The target is the C-type lectin domain of human C-type lectin domain family 4 member D: FQSNCYFPLTDNKTWAESERNCSGMGAHLMTISTEAEQNFIIQFLDRRLSYFLGLRDENAKGQWRWVDQTPFNPRRVFWHKNEPDNSQGENCVVLVYNQDKWAWNDVPCNFEASRICK

Our starting antibody Fv, with each chain numbered sequentially, is: VH: EVQLVQSGAEVKKPGASVKVSCKASGYTFTDSYMHWVRQAPGQGLEWIGYIFLGEIEATYRRKFQGRVTMTADTSTSTVYMELSSLRSEDTAVYYCARTRRNKNYLDYWGQGTLVTVSS VL: DVQVTQSPSSLSASVGDRVTITCRSSQSAYDKNGKNGLSWYLHKPGKAPQLLIYEVSKRFSGVPDRFSGSGSGTDFTLTISSLQPEDFATYYCQQAYLYRYTFGQGTKVEIK

Predicted structure:
């Protein structure tokens, strides 16, 4: 999409393991900056799986950061209803299909999921 | 050959803390998660949370956040759960139970530890 | 969040009876592997819970053939084809969604 290559990968890993795997391919966990980008990628995803994004809340302070240093824009977010719920230990983000749509959910970074490398 | 052996019963007063241990054997300890589940008298099973033993990082059900701490000692293959600010409703049998990496079911369970909170 | 409800809460049965327990999840939920993460456990007082069925219908190692699981979507069933004396216990279903684990309230199977 727009000169980017996207690689959905379905062997489950933690967030840190997922980012290391993407880095080994010369990529990062996916960042999402526009609704058009999200609408593009979800066409290739399995609705039964969850996919890590390159977004973290380091130190559980509500300070979300993209792994590629892209500035985080709190107005450009695609959370599921009532997310993020600010549960302790939910410092990582997955893209997941629920309530008849794809959107973001926060999860512990030790959760094991699929990933999208960009 | 998988075994989970828990520490013995505890009697505590309200406001105290309790620390329950769970020693694992017969498998690769760091390639797993350890969950804690409790059952109060006359009640069903209640999930408390887990600790991932590959990174020694815990995740707790919201109800217990701020009162529960899970730690581990990889050299002894032992997990600990500490519950603070005890109340009478914390009287329960506490179980440790394992999930393997990439699984979502509790395949082996410890024998249980009775914690009684009474004045 | 996922709610899990079992039916019935208790039942009385005789050795040799066919027993059916149902579990209903508030939403269809897939685990991290794209499988339904519904499991069944047997629990006797003073004993550790024992895994019977995982991923809806797969029997855990050493579990007798009389135990079977079925279902899809939000509705699941544990069946004991011919109840044995050691099967009088409380049975729990458990759903996993993302990282969270939820148990049903339990079904007590008692001697009639």
């Amino acid at each position: 999409f727009q000169s980017n290559c996207y690689f959905p990968l379905t062997d489950n890993k933690t967030w840190a393991e997922s980012e290391r795997n993407c880095s080994g391919m010369g990529a990062h966990l996916m960042t999402i900056s526009t609704e058009a980008e999200q609408n593009f990628i979800i066409q290739f995803l399995d609705r039964r799986l969850s996919y890590f994004l390159g977004l973290r809340d380091e130190n559980a302070k509500g300070q979300w950061r993209w792994v590629d240093q892209t500035p985080f824009n709190p107005r450009r977010v695609f959370w599921h209803k009532n997310e993020p719920d600010n549960s302790q230990g939910e410092n990582c983000v997955v893209l997941v299909y629920n309530q008849d749509k794809w959107a973001w959910n926060d999860v512990p970074c030790n959760f094991e999921a699929s990933r999208i490398c960009k | 050959e998988v075994q989970l052996v828990q520490s013995g019963a505890e009697v505590k007063k309200p406001g105290a803390s309790v620390k329950v241990s769970c020693k694992a054997s017969g498998y690769t300890f760091t390639d797993s998660y350890m969950h804690w589940v409790r059952q109060a008298p006359g009640q069903g099973l209640e999930w408390i949370g887990y600790i991932f033993l590959g990174e020694i990082e815990a995740t707790y059900r919201r109800k217990f956040q701020g009162r529960v701490t899970m730690t581990a000692d990889t050299s002894t293959s032992t997990v600990y759960m500490e519950l603070s600010s005890l109340r009478s409703e914390d009287t329960a049998v506490y179980y440790c139970a394992r999930t393997r990496r990439n699984k979502n079911y509790l395949d082996y369970w410890g024998q249980g530890t009775l914690v009684t909170v009474s004045s | 969040d996922v709610q899990v409800t079992q039916s019935p809460s208790s039942l009385s049965a005789s050795v040799g009876d066919r027993v059916t327990i149902t579990c209903r999840s508030s939403q269809s939920a897939y685990d991290k592997n794209g499988k339904n993460g519904l499991s069944w456990y047997l629990h006797k007082p003073g004993k550790a819970p024992q895994l019977l069925i995982y991923e809806v219908s797969k029997r855990f190692s050493g579990v007798p053939d009389r135990f079977s699981g079925s279902g899809s979507g939000t509705d699941f069933t544990l069946t004991i084809s011919s109840l044995q004396p050691e099967d009088f216990a409380t049975y729990y279903c458990q759903q996993a969604y993302l990282y969270r684990y939820t148990f049903g309230q339990g079904t007590k199977v008692e001697i009639k």

Every structure and outcome here is computed rather than measured, with effects judged by comparing predicted interfaces.

## Trial 1: Heavy 57 and 59, light 97

We begin with heavy Glu57→Ser, heavy Thr59→Ile and light Tyr97→Val. Against the parent, our best design so far, the predicted outcome is a wash. Serine adds a hydrogen bond to target Asn110, while isoleucine gives one up, and valine loses the bond to target Asn98. These changes may cancel, and we keep the parent.

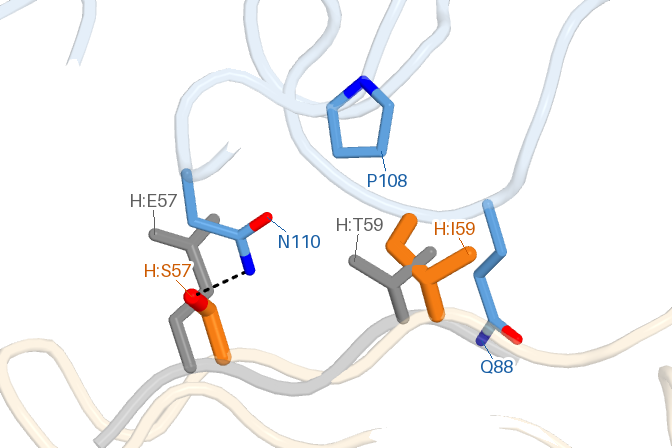
Heavy Thr59→Ile and Glu57→Ser, with old side chains gray, new ones orange, and target Gln88, Pro108 and Asn110 blue. Here and below, any dashes link polar atoms that lie close in one sampled model; the text counts only contacts that most of the models share.

## Trial 2: Heavy 50

With heavy Tyr50→His, predicted engagement remains steady. Tyrosine rests against target Asn110 and hydrogen-bonds to it, whereas the smaller histidine makes no lasting contact. New contacts around target Gln88 may compensate. Tyrosine stays.

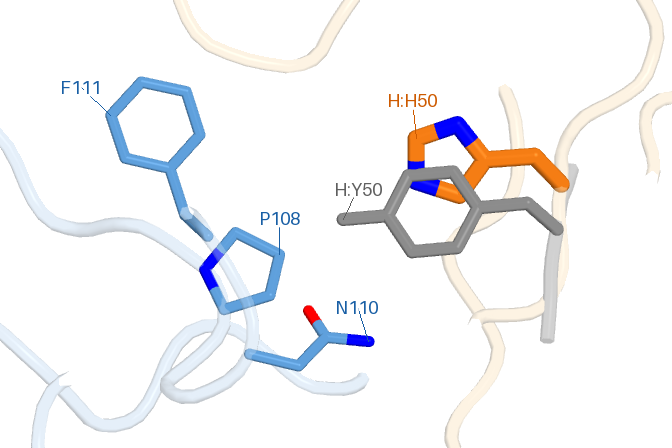
Heavy Tyr50→His beside target Pro108, Asn110 and Phe111.

## Trial 3: Light 33

Light Asn33→Arg leaves the modelled interaction undisturbed. The residue drops its hydrogen bond to target Asn12 and settles against target Arg48, bonding through its own backbone. That looks like an even trade, and we keep asparagine.

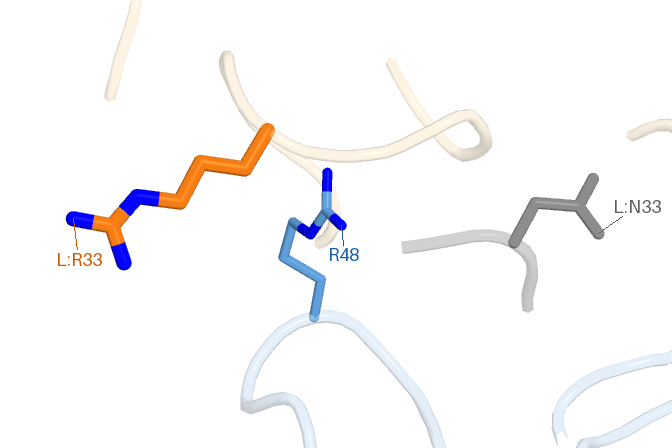
Light Asn33→Arg near target Arg48, with the old binder laid onto the new pose.

## Trial 4: Heavy 102, light 30 and 98

If we apply heavy Asn102→Gly, light Tyr30→Leu and light Leu98→Val, predicted binding falls sharply. In the parent, the asparagine bonds to target Asn12 and Glu112, the tyrosine lies against target Arg48, and the leucine meets target Asn105 and Phe111. The variant cannot be placed reliably, so we can neither read its contacts nor single out a culprit. We discard it.

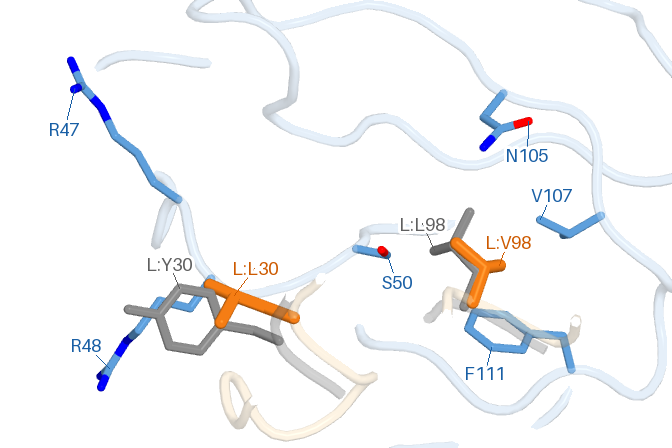
Light Leu98→Val and Tyr30→Leu, with target residues including Arg48, Asn105 and Phe111.

## Trial 5: Heavy 50, 55 and 59

Built into the parent, heavy Tyr50→Leu, Glu55→Asn and Thr59→Tyr loosen predicted binding. The original tyrosine and threonine both hydrogen-bond to target Asn110, while the glutamate only grazes the target. Disturbing both bonds together may be costly, but the new geometry is too uncertain to tell. The parent stands.

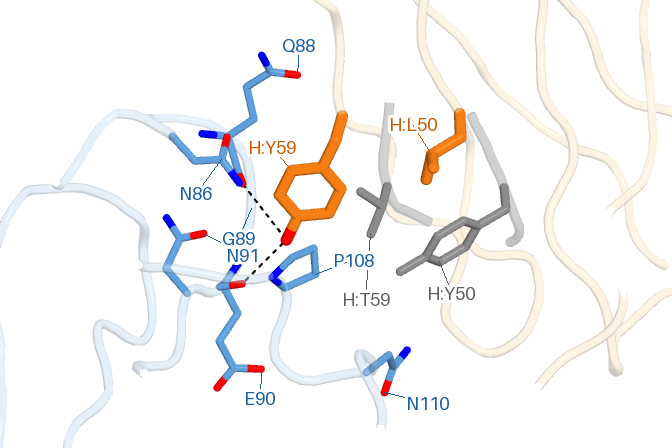
Heavy Thr59→Tyr and Tyr50→Leu, with target residues including Gln88, Pro108 and Asn110.

## Trial 6: Heavy 102

With heavy Asn102→Gln installed, we expect a superior binder. The backbone bond to target Glu112 survives. Where asparagine hydrogen-bonds to target Asn12, glutamine reaches that residue's backbone and nestles against it. The extra methylene plausibly positions the amide better. This variant becomes the parent.

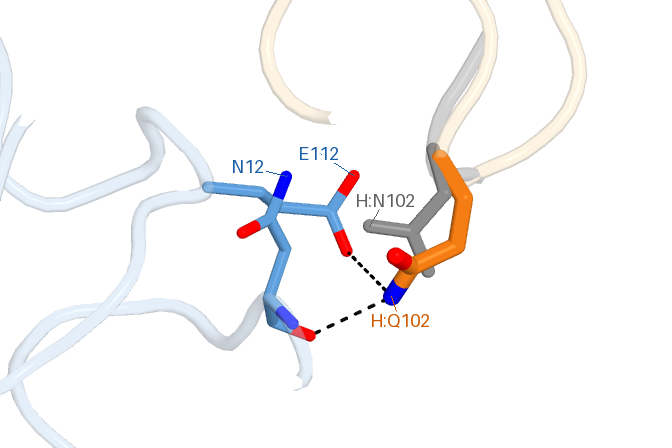
Heavy Asn102→Gln with target Asn12 and Glu112.

## Trial 7: Heavy 52, light 30

For heavy Phe52→Trp with light Tyr30→Glu, the computed result is a draw. Tryptophan sits against target Asn110 just as phenylalanine does. Glutamate keeps the contact with target Arg48 and adds a salt bridge, perhaps offset by the cost of pulling charges out of water. Neither substitution goes forward.

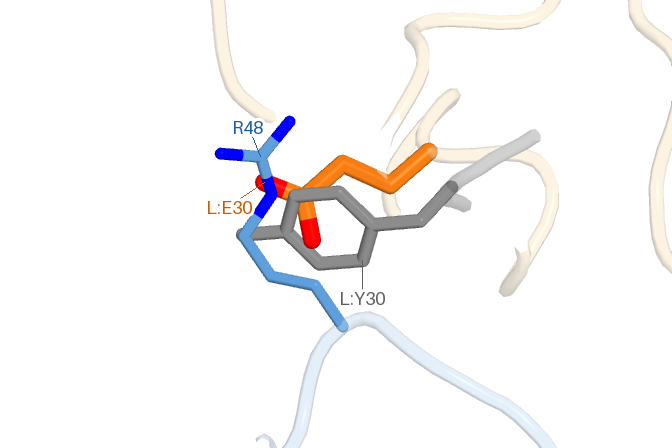
Light Tyr30→Glu beside target Arg48.

## Trial 8: Heavy 101

With heavy Arg101→Thr, modelled engagement fades. Arginine forms salt bridges with target Glu17 and Glu112, while the short, neutral threonine merely brushes the latter. This acidic patch seems to want reach and positive charge, so we keep arginine.

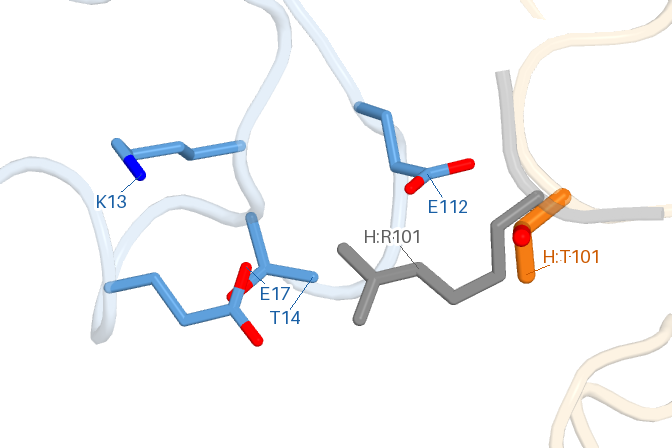
Heavy Arg101→Thr with target Lys13, Thr14, Glu17 and Glu112.

## Trial 9: Heavy 33, 57 and 102

Together, heavy Tyr33→Arg, Glu57→Ser and Gln102→Gly reinforce the predicted interaction. Arginine turns a hydrogen bond with target Glu112 into a salt bridge. Serine bonds to target Asn110 through both backbone and side chain, where glutamate hardly makes contact. Glycine gives up glutamine's packing, but its backbone bonds to target Asn12 and Glu112. We cannot divide the credit, and all three enter the new parent.

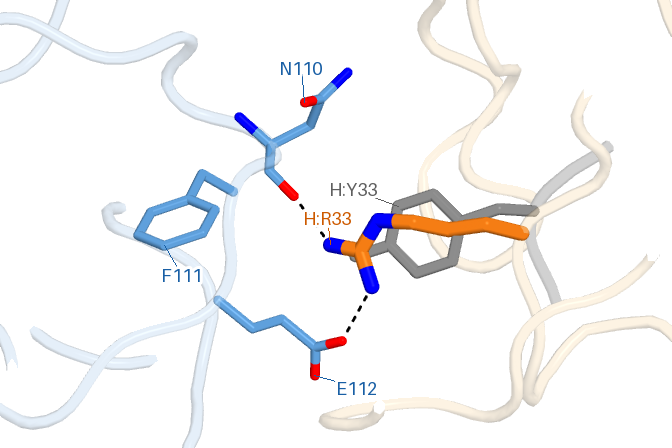
Heavy Tyr33→Arg with target Asn110, Phe111 and Glu112.

## Trial 10: Heavy 52

If we make heavy Phe52→Tyr, predicted binding goes down. The ring still lies against target Thr14 and Asn110, and its hydroxyl even adds a hydrogen bond to target Glu17. The contacts don't explain this loss. Phenylalanine stays.

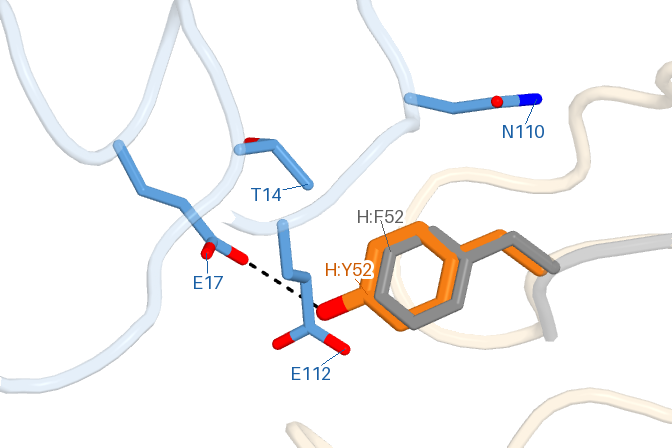
Heavy Phe52→Tyr among target Thr14, Glu17, Asn110 and Glu112.

## Trial 11: Heavy 58

Introducing heavy Ala58→Asn weakens computed binding. Both residues only skim target Asn110, but nearby heavy Glu55 loses its hold on target Thr14, so the cost may come indirectly, through a shift in the loop. We retain alanine.

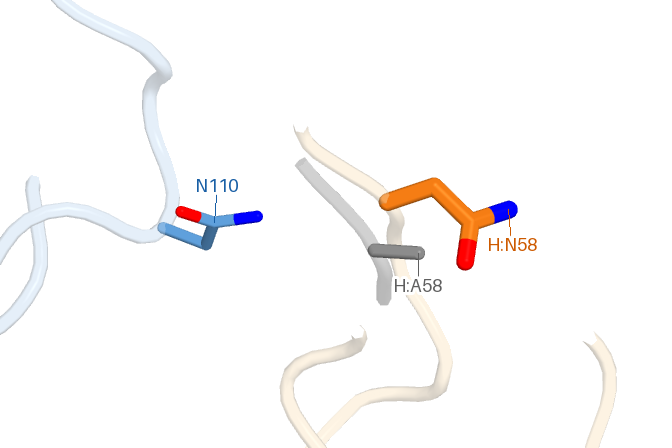
Heavy Ala58→Asn near target Asn110.

## Trial 12: Heavy 102, light 31

With heavy Gly102→Gln and light Asp31→Asn in place, we expect a slightly better binder. Glutamine again leans on target Asn12 and bonds to its backbone. Light 31 loses its faint contacts, while neighbouring light Lys32 gains contacts with target Arg47, Leu49 and Ser50. Either substitution could supply the small gain, and both join the parent.

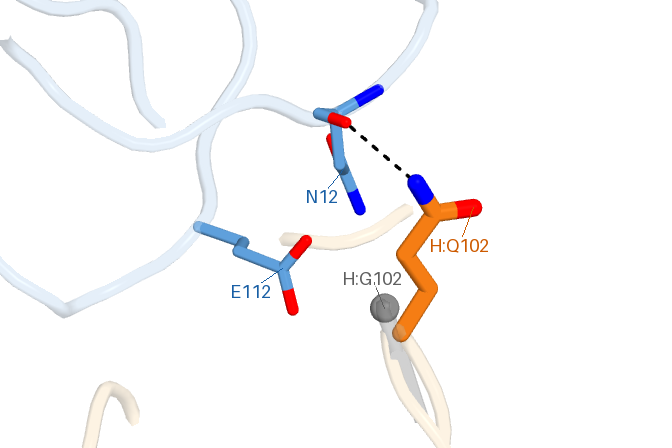
Heavy Gly102→Gln with target Asn12 and Glu112.

## Trial 13: Light 60

The predicted outcome for light Phe60→Ala is a tie with the parent. Neither residue touches the target consistently, which probably explains why removing a whole ring matters so little. The parent is unchanged.

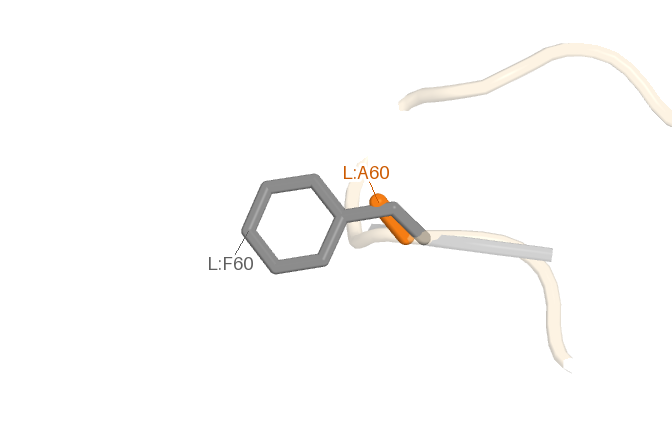
Light Phe60→Ala, with no target residue close enough to draw.

## Trial 14: Heavy 101

With heavy Arg101→Lys, expected engagement weakens. Lysine keeps the salt bridge to target Glu17 and still touches target Glu112, but no longer pairs with its charge. Charge alone seems insufficient: arginine's broad guanidinium group may be what spans both carboxylates. Arginine stays.

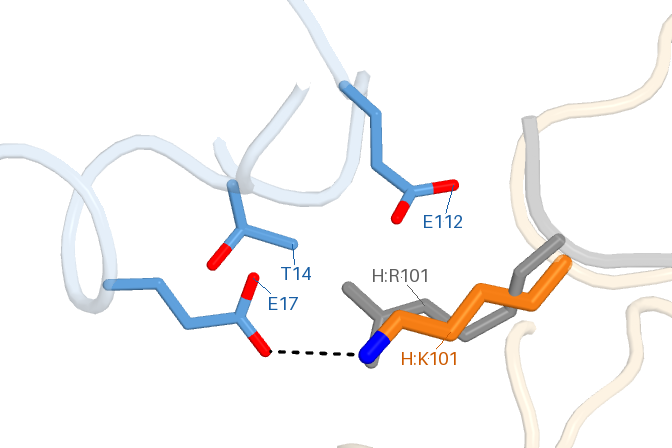
Heavy Arg101→Lys with target Thr14, Glu17 and Glu112.

## Trial 15: Heavy 101, light 98

Heavy Arg101→Trp with light Leu98→Phe severely undermines the modelled interaction. No trustworthy arrangement emerges, so we can only reason from the parent. Tryptophan cannot supply arginine's salt bridges, and phenylalanine might crowd target Asn105 and Phe111, where leucine fits. We take neither.

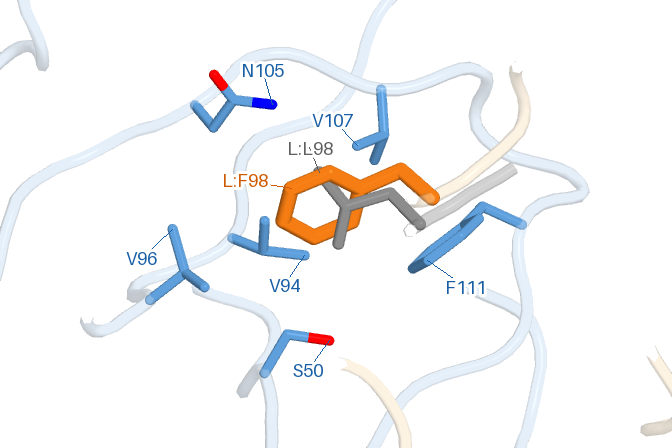
Light Leu98→Phe, with target residues including Asn105, Val107 and Phe111.

## Trial 16: Light 30

If we apply light Tyr30→Leu alone, predicted binding stays flat. Tyrosine's packing against target Arg48 dwindles to a glancing touch, apparently at little cost. Since glycine at heavy 102 is also tolerated in trial 9, suspicion for trial 4 falls on light Leu98→Val, although the parents differ. We keep tyrosine.

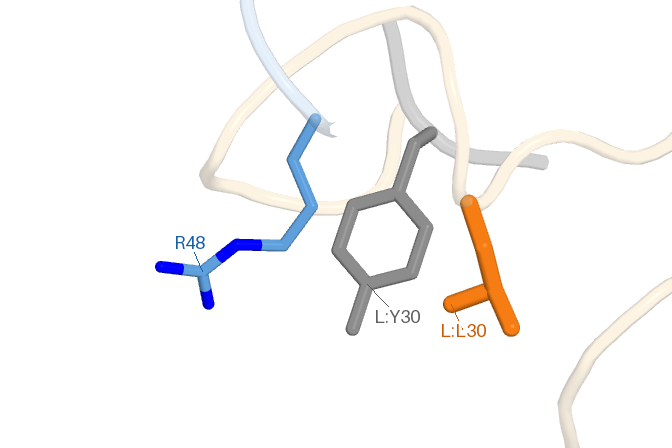
Light Tyr30→Leu beside target Arg48.

## Trial 17: Heavy 33

Put back into the parent, heavy Arg33→Tyr preserves computed binding. The salt bridge to target Glu112 becomes a hydrogen bond, while the packing there and the bond to target Asn110's backbone persist. Charge therefore looks optional here, which cautions us against crediting arginine for trial 9. The parent keeps arginine.

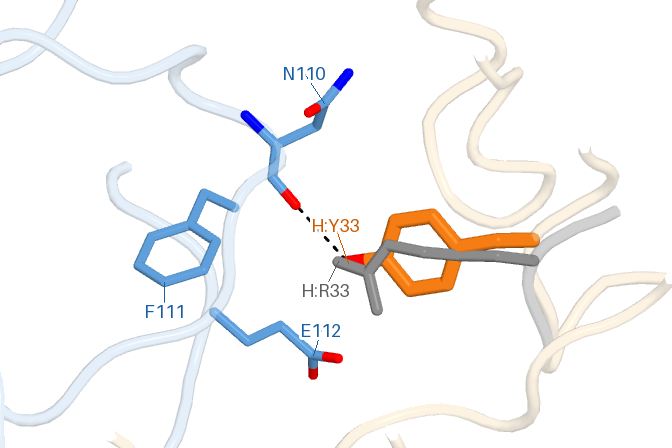
Heavy Arg33→Tyr with target Asn110, Phe111 and Glu112.

## Trial 18: Light 100

With light Arg100→Lys installed, we expect an equivalent binder. Both residues form a salt bridge with target Asp85. Unlike at heavy 101, lysine reproduces the parent's charge pairing, which probably explains the tolerance. We stay with arginine.

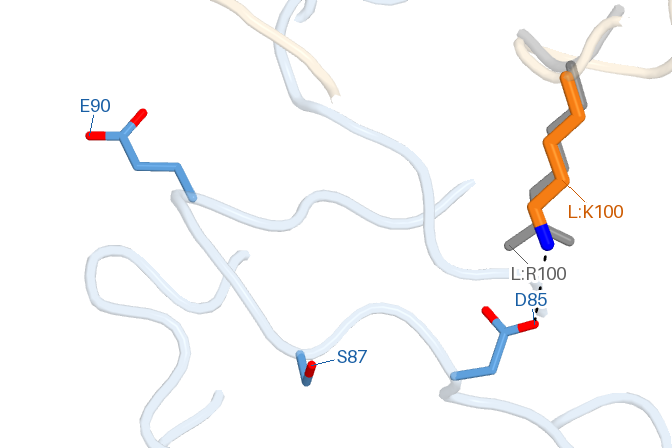
Light Arg100→Lys with target Asp85, Ser87 and Glu90.

## What this target wants

The best design overall comes from trial 12 and carries heavy Tyr33→Arg, Glu57→Ser and Asn102→Gln, plus light Asp31→Asn. It is predicted to bind far better than the start, with moderate confidence in the modelled interface.

Its sequence is: VH: EVQLVQSGAEVKKPGASVKVSCKASGYTFTDSRMHWVRQAPGQGLEWIGYIFLGEISATYRRKFQGRVTMTADTSTSTVYMELSSLRSEDTAVYYCARTRRQKNYLDYWGQGTLVTVSS VL: DVQVTQSPSSLSASVGDRVTITCRSSQSAYNKNGKNGLSWYLHKPGKAPQLLIYEVSKRFSGVPDRFSGSGSGTDFTLTISSLQPEDFATYYCQQAYLYRYTFGQGTKVEIK

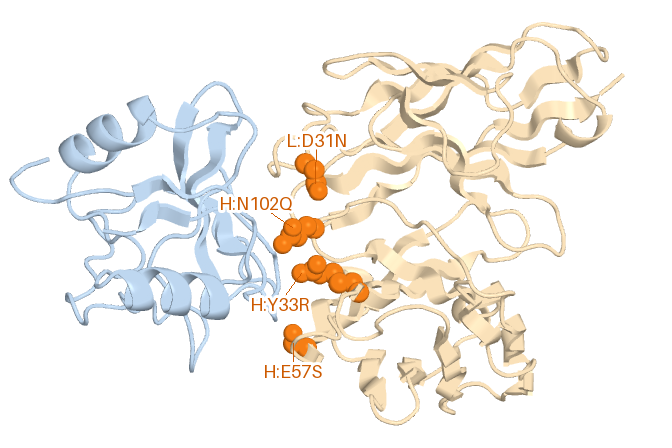
The whole final complex, with the target pale blue, the binder pale orange and side chains that differ from the start as orange spheres.

So what do the predictions favor? They favor arginine at heavy 101, spanning target Glu17 and Glu112, and glutamine at heavy 102, reaching target Asn12. Around target Asn110, the preferred design places heavy Phe52 alongside the hydroxyls of heavy Tyr50, Ser57 and Thr59, though none of those hydroxyls is shown to be essential. Leucine at light 98, against target Asn105 and Phe111, looks worth keeping, but that evidence comes only from combined substitutions.

There is more freedom elsewhere. Heavy 33 accepts arginine or tyrosine, light 100 accepts arginine or lysine, and light 30 need not be aromatic.

The predictions argue against threonine or lysine at heavy 101, tyrosine at heavy 52, asparagine at heavy 58, and the joint replacement tried at heavy 50, 55 and 59. And they warn us that an added hydrogen bond or salt bridge does not by itself make a better design.